Scientist: The site's standout residue is a tryptophan lying on the target's strands, with a second tryptophan nearby. The target is an Smr domain-containing protein from Bacteroidota: MEQERYDIEKDKNDFVYWFFSEGPRGRIKKGVRFRHMPDVGKNAFNLAFGDWEDSTKSLDDRVVSNNGDHLKVLHSVAEAVREFMNLWPDAVLHVRGSTSSRTRLYQMGIASFWKEISQEFEIWGKEGKEWGPFKKGVNYGEFLLFKKIN

The starting design is a 73-residue minibinder: EADPREIFFRLFAFFAENGPPSVEELMDFVVRHGKGLSDREIKFLLALIRRLFGPEIISDEDLARLERRLRRQ

Computed backbone of the complex, before any changes:
């Protein structure tokens, strides 16, 4: 299988990456944002992705992607995570969507690339009030992801 | 029973809701929940804490003191 991804561009801001998704709905600028969470810890970041709006420098929370390219998009997001983690190797990424639908989108990404992701990262999900190692088929509300400690 | 990953995740959740901890709050939280950890589990927990918090928040001396407190339990 070919590993396909879009070309990733790093914004001048160290915490934003972007690429263009191309498909039936046209050319859509996507952003991957790592928002620093200093109140939680030095290396704590929130990871979010969605359509990127240049005029407001923000992710569009209302995005429902249906460009027929979800694997290519998710691979592109994974590459952005790898690039960020090369710059910030101690990062602890918190992932939670603004809605349950967006959280499920993140979960689909993790499950789709589980073999690649689980070799490099610890991935835990919160089911109800309890955290546990990520398992396919379980609906989580939040995720934590960080590079494995050797 | 104590689990270093669960302690770490409880710490993360607690301070995500309540803001940055003082060194004493962090140590007290970890010691309270960290009874019965093995040497390997303690080392792993300290590595996770170091990852989340830099030395300007919890120094290497603070981590050494935390380690000693955990071992005395």
């Amino acid at each position: 299988m070919e590993q396909e991804r879009y070309d990733i561009e790093k914004d001048k801001n160290d915490f934003v990456y972007w690429f263009f998704s191309e498909g039936p709905r046209g050319r859509i600028k996507k952003g991957v944002r790592f928002r620093h969470m200093p109140d939680v810890g030095k290396n704590a970041f929130n990871l979010a992705f969605g359509d990127w709006e240049d005029s407001t420098k923000s992710l569009d929370d209302r995005v429902v992607s249906n460009n027929g390219d979800h694997l290519k998009v998710l691979h592109s997001v994974a590459e952005a995570v790898r690039e960020f983690m090369n710059l910030w190797p101690d990062a602890v990424l918190h992932v939670r969507g603004s809605t349950s639908s967006r959280t499920r989108l993140y979960q689909m990404g993790i499950a789709s690339f589980w073999k690649e992701i689980s070799q490099e990262f610890e991935i835990w999900g919160k089911e109800g009030k309890e955290w546990g190692p990520f398992k396919k088929g379980v609906n989580y509300g939040e995720f934590l992801l960080f590079k494995k400690i050797n | 029973e104590a689990d270093p990953r669960e302690i770490f995740f409880r710490l993360f959740a607690f301070f995500a809701e309540n803001g940055p901890p003082s060194v004493e709050e962090l140590m007290d939280f970890v010691v309270r929940h960290g009874k019965g950890l093995s040497d390997r589990e303690i080392k792993f927990l300290l590595a996770l804490i170091r990852r989340l918090f830099g030395p300007e928040i919890i120094s290497d001396e603070d981590l050494a003191r935390l380690e000693r407190r955990l071992r005395r339990q």

Colleague: That tryptophan is W124, and its neighbor is W131. The binder lays helix 1 across them, while helix 3 meets target V92, I149 and the loop around G41. All structures and binding effects here are computed, and none has been checked by experiment.

Scientist: What does F44V do in the binder's helix 3?

Colleague: It is predicted to impair binding. F44 rests against target I149, and the mutant cannot be placed reliably. Valine's shorter reach may matter, but the working design remains the starting one.

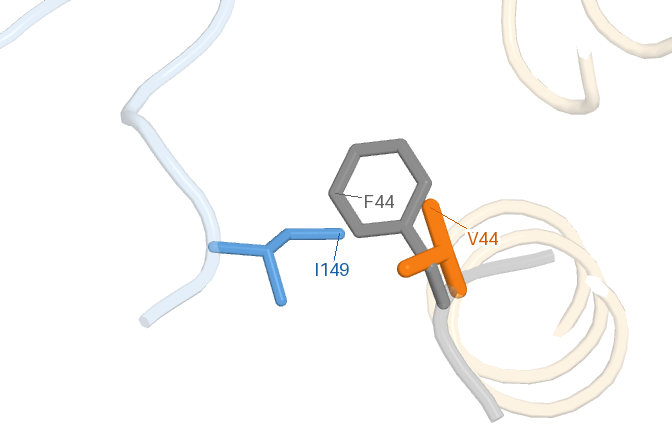
F44V beside target I149, with the old side chain gray, the new one orange and target residues blue. The close-ups each come from a single predicted structure, whose polar contacts are dashed; a bond that most other predictions lack is treated as absent in the text.

Scientist: And F9V in helix 1 with A47R in helix 3?

Colleague: Computed binding goes up sharply, and both edits enter the working design. V9 keeps the phenylalanine's contacts with target W124, W131, L144 and F146. R47 still touches target I149 and adds a hydrogen bond to the N150 backbone. Binder F8 now reaches target V92 and F146, and binder A13 meets W131. A smaller residue 9 may let the helix settle closer, though neither edit is isolated.

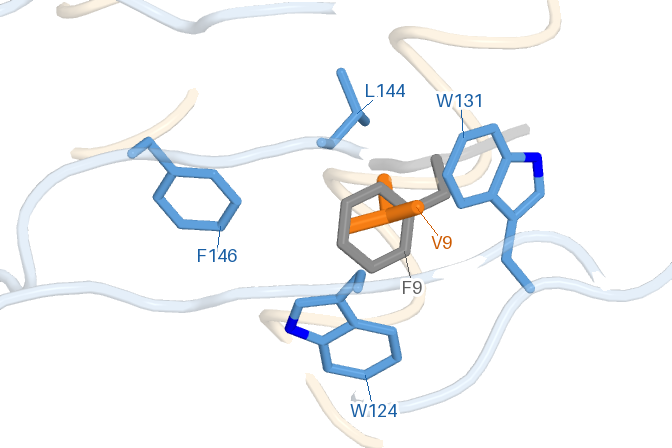
F9V among target W124, W131, L144 and F146.

Scientist: How about R5H, F8V, R47P and L52D together?

Colleague: They are predicted to be very damaging, so none is kept. No dependable binding mode emerges. At stake are R5's salt bridge to target E122 and F8's nonpolar contacts. Proline could also disrupt helix 3, and D52 would put charge where leucine meets target A44 and V92.

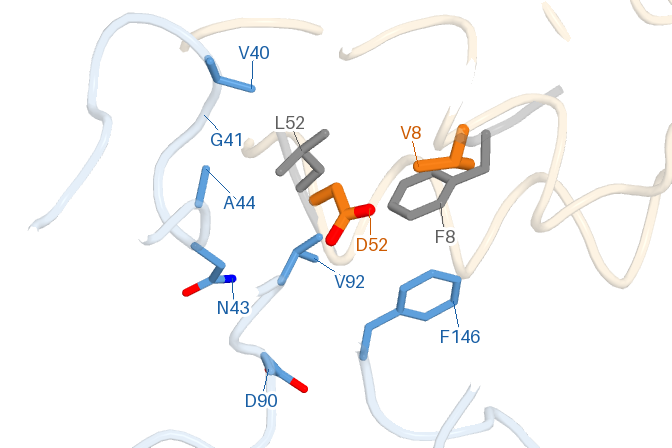
L52D and F8V laid onto the earlier design's pose, near target A44, V92 and F146.

Scientist: What about R10E with F12I, both in helix 1?

Colleague: The pair is predicted to impair binding severely and is dropped. R10 pairs with target E130, which glutamate would likely repel. F12 fills a largely nonpolar patch of target M37, V40, A44, V92, H94 and L144. The mutant's placement is uncertain, so these are only suspected causes.

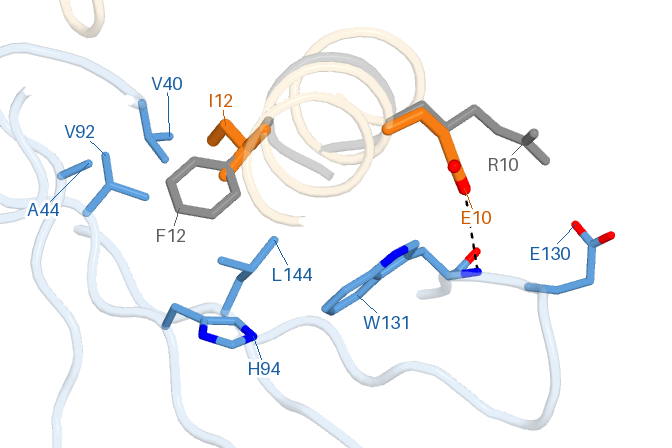
F12I and R10E near target V40, H94, E130 and L144.

Scientist: And F8L alone?

Colleague: Computed binding goes down, so F8 stays. Leucine keeps target F146 but loses V92, suggesting that the ring's span matters. Binder R10, R47 and L52 also lose contacts with target E130, I149 and G41, respectively.

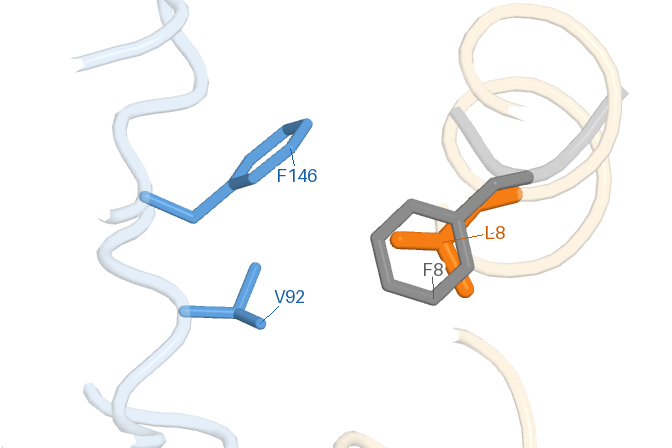
F8L beside target V92 and F146.

Scientist: What happens with R51T in helix 3?

Colleague: It is predicted to be tolerated, without a gain, so R51 stays. Threonine loses the salt bridge to target D90, the hydrogen bond to the K147 backbone and the I149 contact. It still touches D90, and its backbone still bonds to target N43. The arginine's extra interactions seem dispensable.

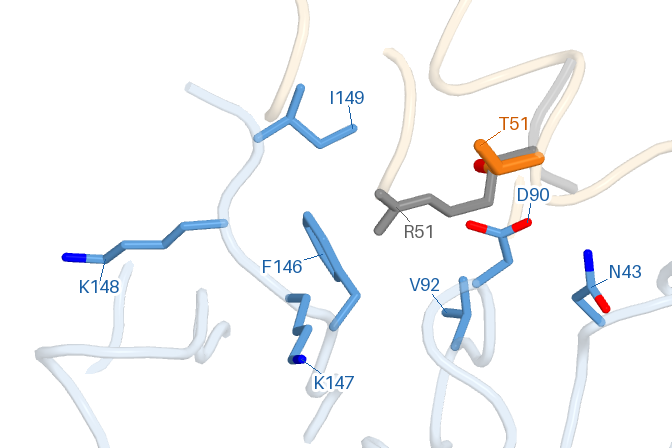
R51T near target N43, D90, K147 and I149.

Scientist: And a nonpolar residue there, R51L?

Colleague: Computed binding hardly moves, and the working design is unchanged. Leucine keeps the same contacts as threonine, although binder R47 slips off target I149. A backbone bond needs no particular side chain, which may explain the latitude.

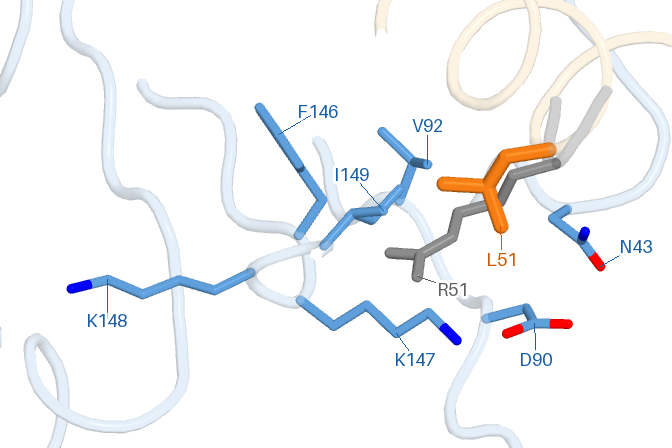
R51L near target N43, D90, K147 and I149.

Scientist: What about R51E together with A13W?

Colleague: That mutant is predicted to be very harmful and is set aside. Its position on the target is unresolved. Glutamate could repel target D90, or tryptophan could crowd target W131, where the small A13 sits. The pairing cannot tell us which.

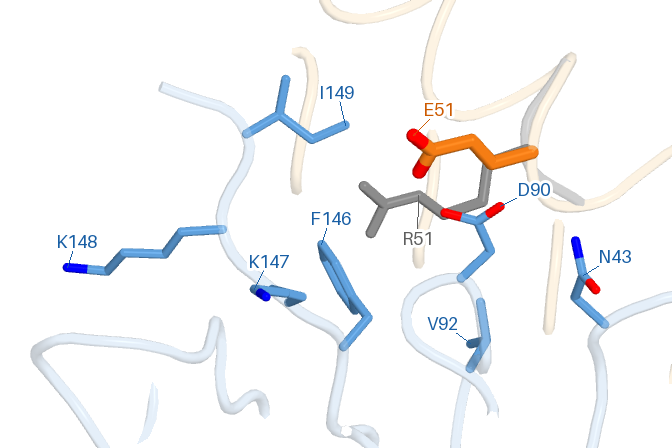
R51E near target N43, D90 and K147.

Scientist: How do F12M, P20E, F44S and R47N fare?

Colleague: Computed binding falls steeply, and all are discarded. The mutant has no trustworthy placement. It gives up F12's ring, replaces two residues touching target I149 with smaller polar ones, and brings an acid near target D39. Any of these could contribute.

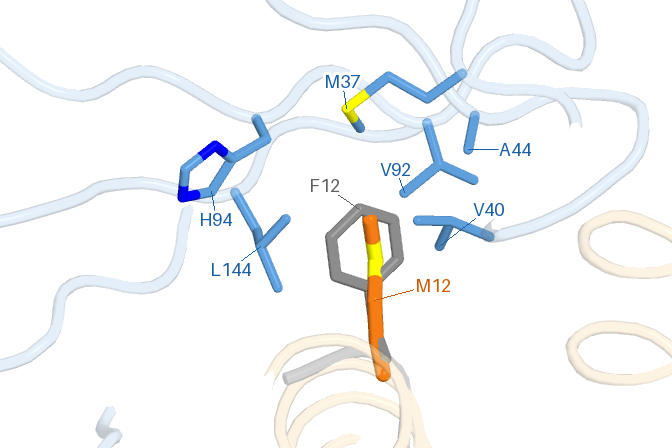
F12M among target M37, V40, A44, V92, H94 and L144.

Scientist: And F15N in helix 1?

Colleague: It is predicted to improve binding and joins the working design. F15 only grazes target D39 and V40, whereas asparagine sits against V40 and hydrogen-bonds to its backbone. A small amide seems to suit this loop edge. Binder L52 gains a backbone bond to target N43, and binder E56 a salt bridge to K42, while V9 loses target F146.

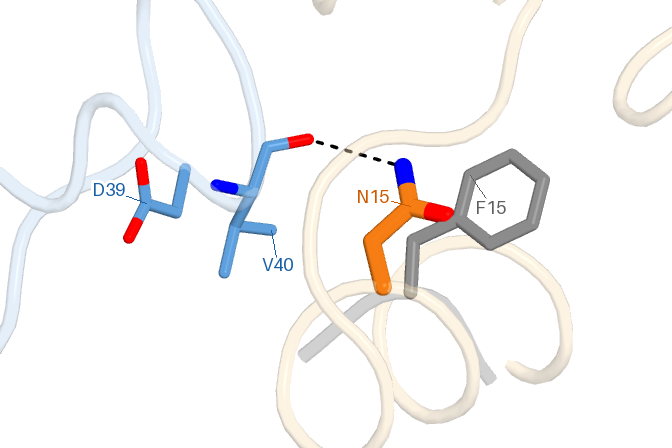
F15N beside target D39 and V40.

Scientist: What comes of D3G, R5H, R51A and F53D?

Colleague: Together they are predicted to be highly damaging and are not adopted. G3 loses a faint contact with target W124. H5 trades the salt bridge to target E122 for a hydrogen bond, and A51 keeps only its backbone bond to N43. D53 bonds to the target's K42 backbone instead of resting on G41. Binder F12, L48 and L52 each lose a nonpolar contact, which the new bonds apparently cannot offset.

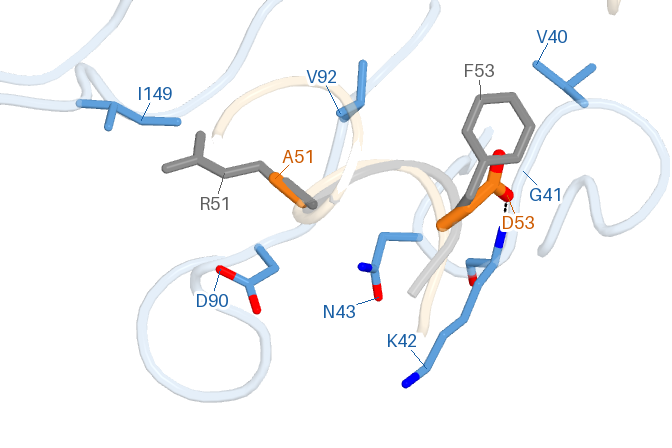
R51A and F53D near target G41, K42, N43 and D90.

Scientist: What about L52I in helix 3?

Colleague: The swap is predicted to be harmful, so leucine stays. Isoleucine loses target G41, A44 and V92, along with the backbone bond to N43, keeping only the one to K42. Binder N15 also loses its bond to target V40. Branching close to the backbone probably fits this spot poorly.

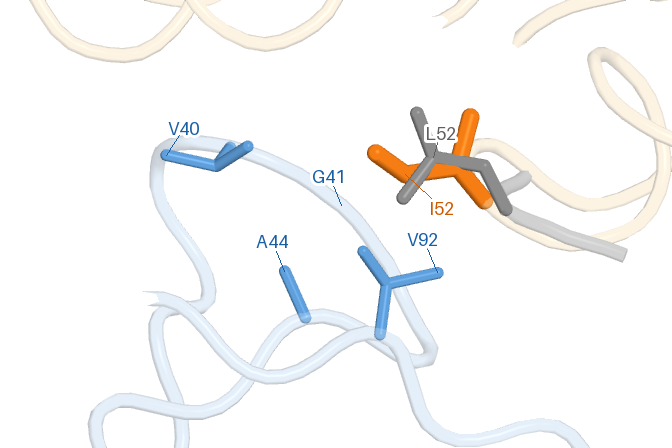
L52I among target V40, G41, A44 and V92.

Scientist: And F12I by itself?

Colleague: Computed binding drops, and F12 is retained. Of the whole patch beneath the ring, isoleucine reaches only target L144, and binder L52 loses target A44. Being nonpolar seems insufficient without the ring's breadth.

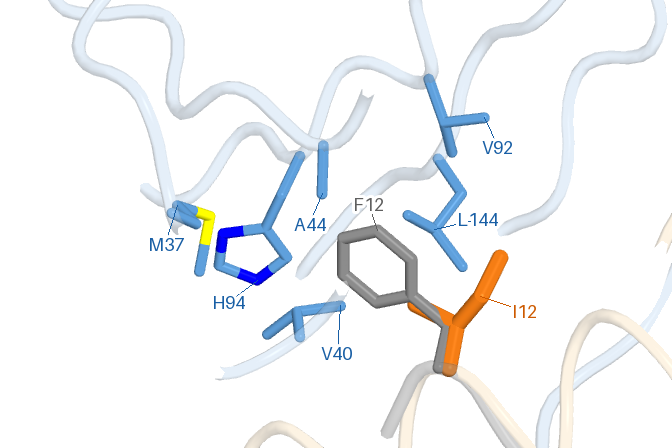
F12I among target M37, V40, A44, V92, H94 and L144.

Scientist: What does R47K do?

Colleague: It is predicted to be harmless but no better, so R47 remains. Lysine still lies against target I149 but lacks the bond to the N150 backbone, suggesting that bond adds little.

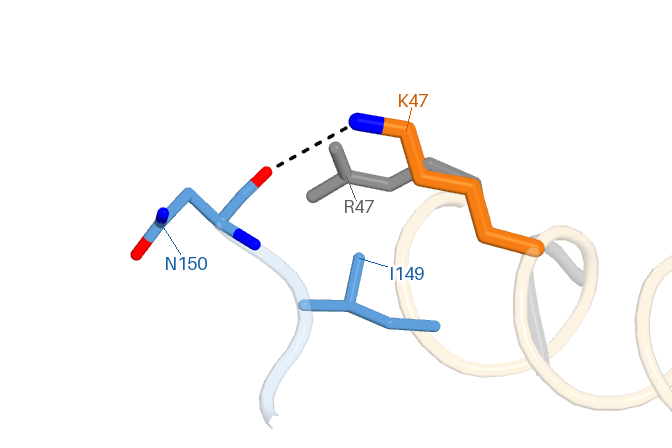
R47K beside target I149 and N150.

Scientist: And R47K combined with R10L, A13V and E56Q?

Colleague: Computed binding goes down a long way, and the mutant is dropped. L10 and Q56 lose the salt bridges to target E130 and K42, while V13 still touches target W131. Binder L52 loses its backbone bond to N43. Since R47K alone is neutral, the lost charge pairs are plausible causes, though V13 could contribute.

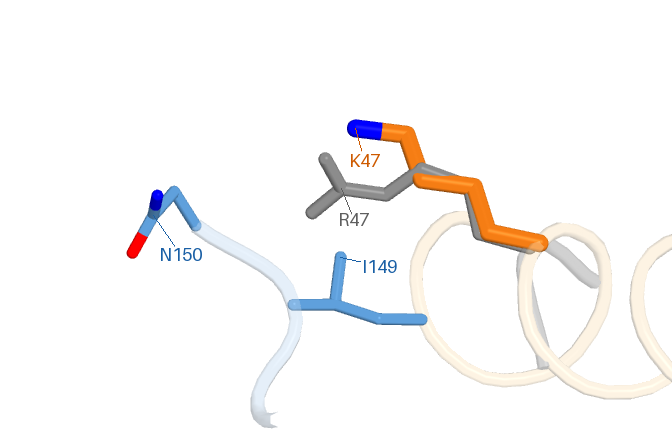
R47K, one of this mutant's edits, beside target I149 and N150.

Scientist: What about D3V, in the loop before helix 1?

Colleague: It is predicted to impair binding greatly, so D3 stays. Aspartate just brushes target W124, and valine makes no lasting contact. Binder F12 loses target M37 and binder L48 loses F146, while R5 gains contact with target E122. These shifts do not readily explain so large an effect.

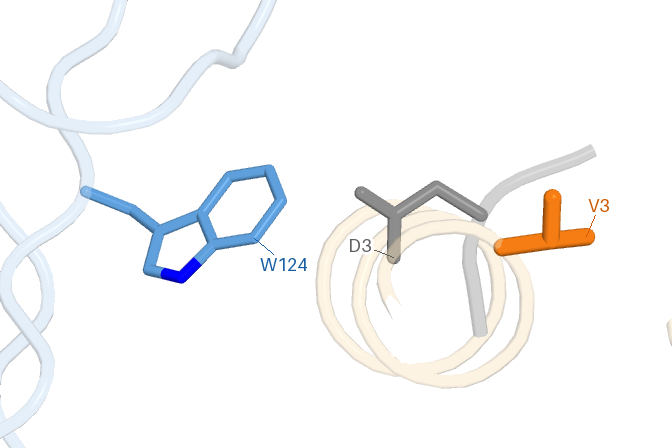
D3V near target W124.

Scientist: And F53L in helix 3?

Colleague: This edit is predicted to be advantageous and goes into the working design. F53 rests on target G41, while leucine only skims V40, G41 and K42. Less bulk may suit the loop, but the contacts offer no clear explanation.

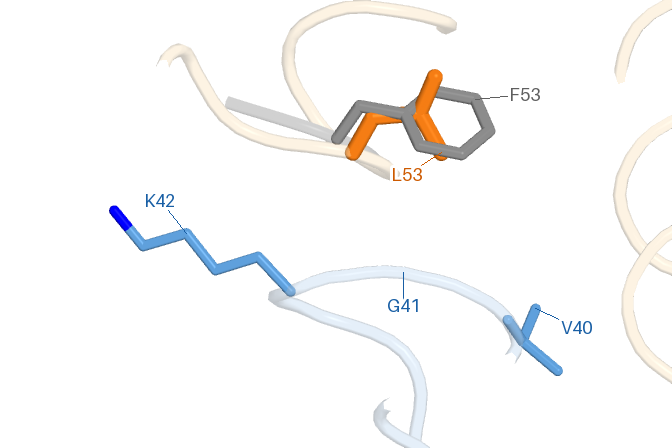
F53L beside target V40, G41 and K42.

Scientist: How about R5E, E6Q, F12H and E17K, all in helix 1?

Colleague: They are predicted to be severely damaging, and none carries forward. The mutant finds no reliable placement. E5 would face target E122 with like charge, and K17 could do the same near K126. H12 makes the ring in the nonpolar patch smaller and more polar, and Q6 alters a contact with target W124. Their shares cannot be separated.

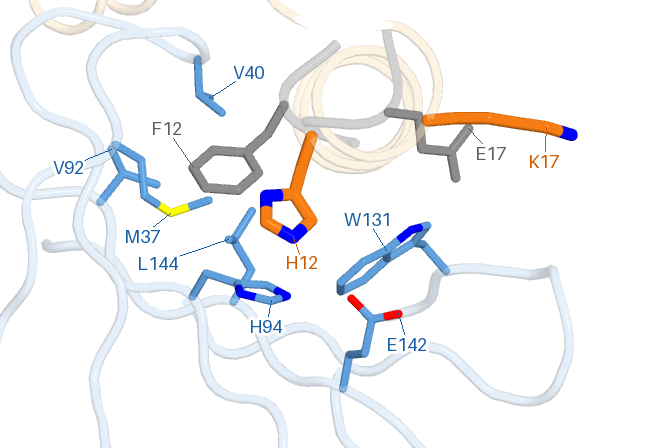
F12H and E17K laid onto the earlier design's pose, near target V40, H94, W131 and E142.

Scientist: And A13E, A16M, P20L and F44V?

Colleague: The set is predicted to be helpful and is kept. E13 forms a salt bridge with target K126 and a hydrogen bond with W131, despite lying near the like-charged E142. Where A16 hardly reaches target V40, methionine contacts M37, V40 and H94. L20, which has the backbone NH that proline lacks, gains a backbone bond with target D39. V44 keeps target I149. No edit can claim the gain alone, and F44V, unfavorable by itself earlier, may simply be carried by the others.

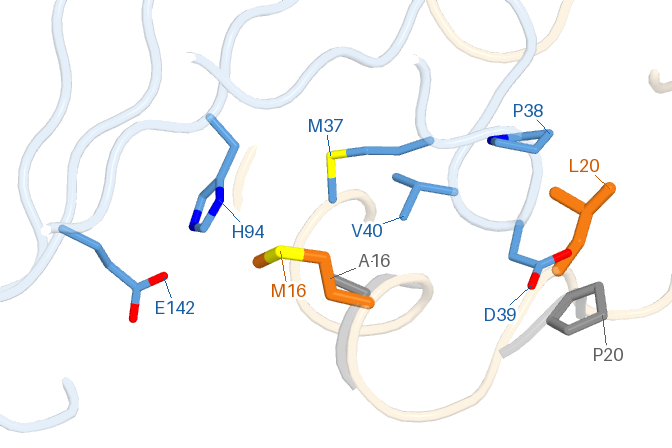
A16M and P20L near target M37, D39, V40 and H94.

Scientist: Which design is best overall?

Colleague: That last mutant, with a confidently modelled interface and predicted binding far above the start. It carries F9V, A13E, F15N, A16M, P20L, F44V, A47R and F53L: EADPREIFVRLFEFNMENGLPSVEELMDFVVRHGKGLSDREIKVLLRLIRRLLGPEIISDEDLARLERRLRRQ

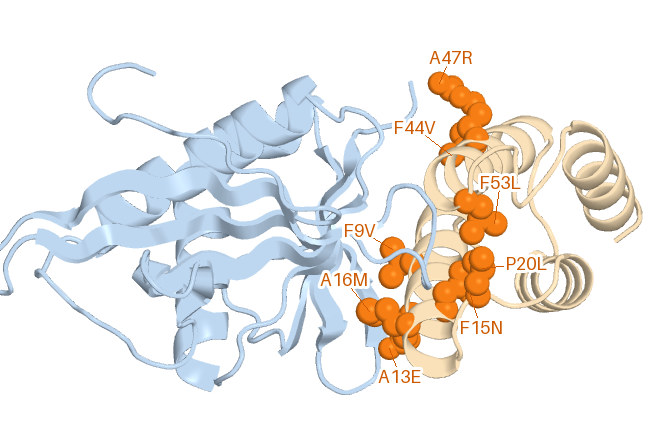
The final complex, with the target pale blue, the binder pale orange and side chains differing from the start as orange spheres.

Scientist: So what does this target want from a binder?

Colleague: The predictions favor a nonpolar center with well-matched shapes: binder F8 spanning target V92 and F146, F12 filling the patch from M37 to L144, and L52 against A44 and V92. Valine suffices at binder position 9, against the tryptophans. Along the target's loop, they favor asparagine at 15 and leucine at 53, with M16 and L20 supported only as part of a group.

At the rim, the favored designs pair binder R5, R10 and E13 with target E122, E130 and K126, though none of these pairs is tested alone. Position 47 accepts arginine or lysine, and 51 accepts arginine, threonine or leucine. The predictions argue against leucine at 8, isoleucine at 12 or 52, and valine at 3. More tentatively, they also disfavor placing acids opposite the target's E122, E130 or D90.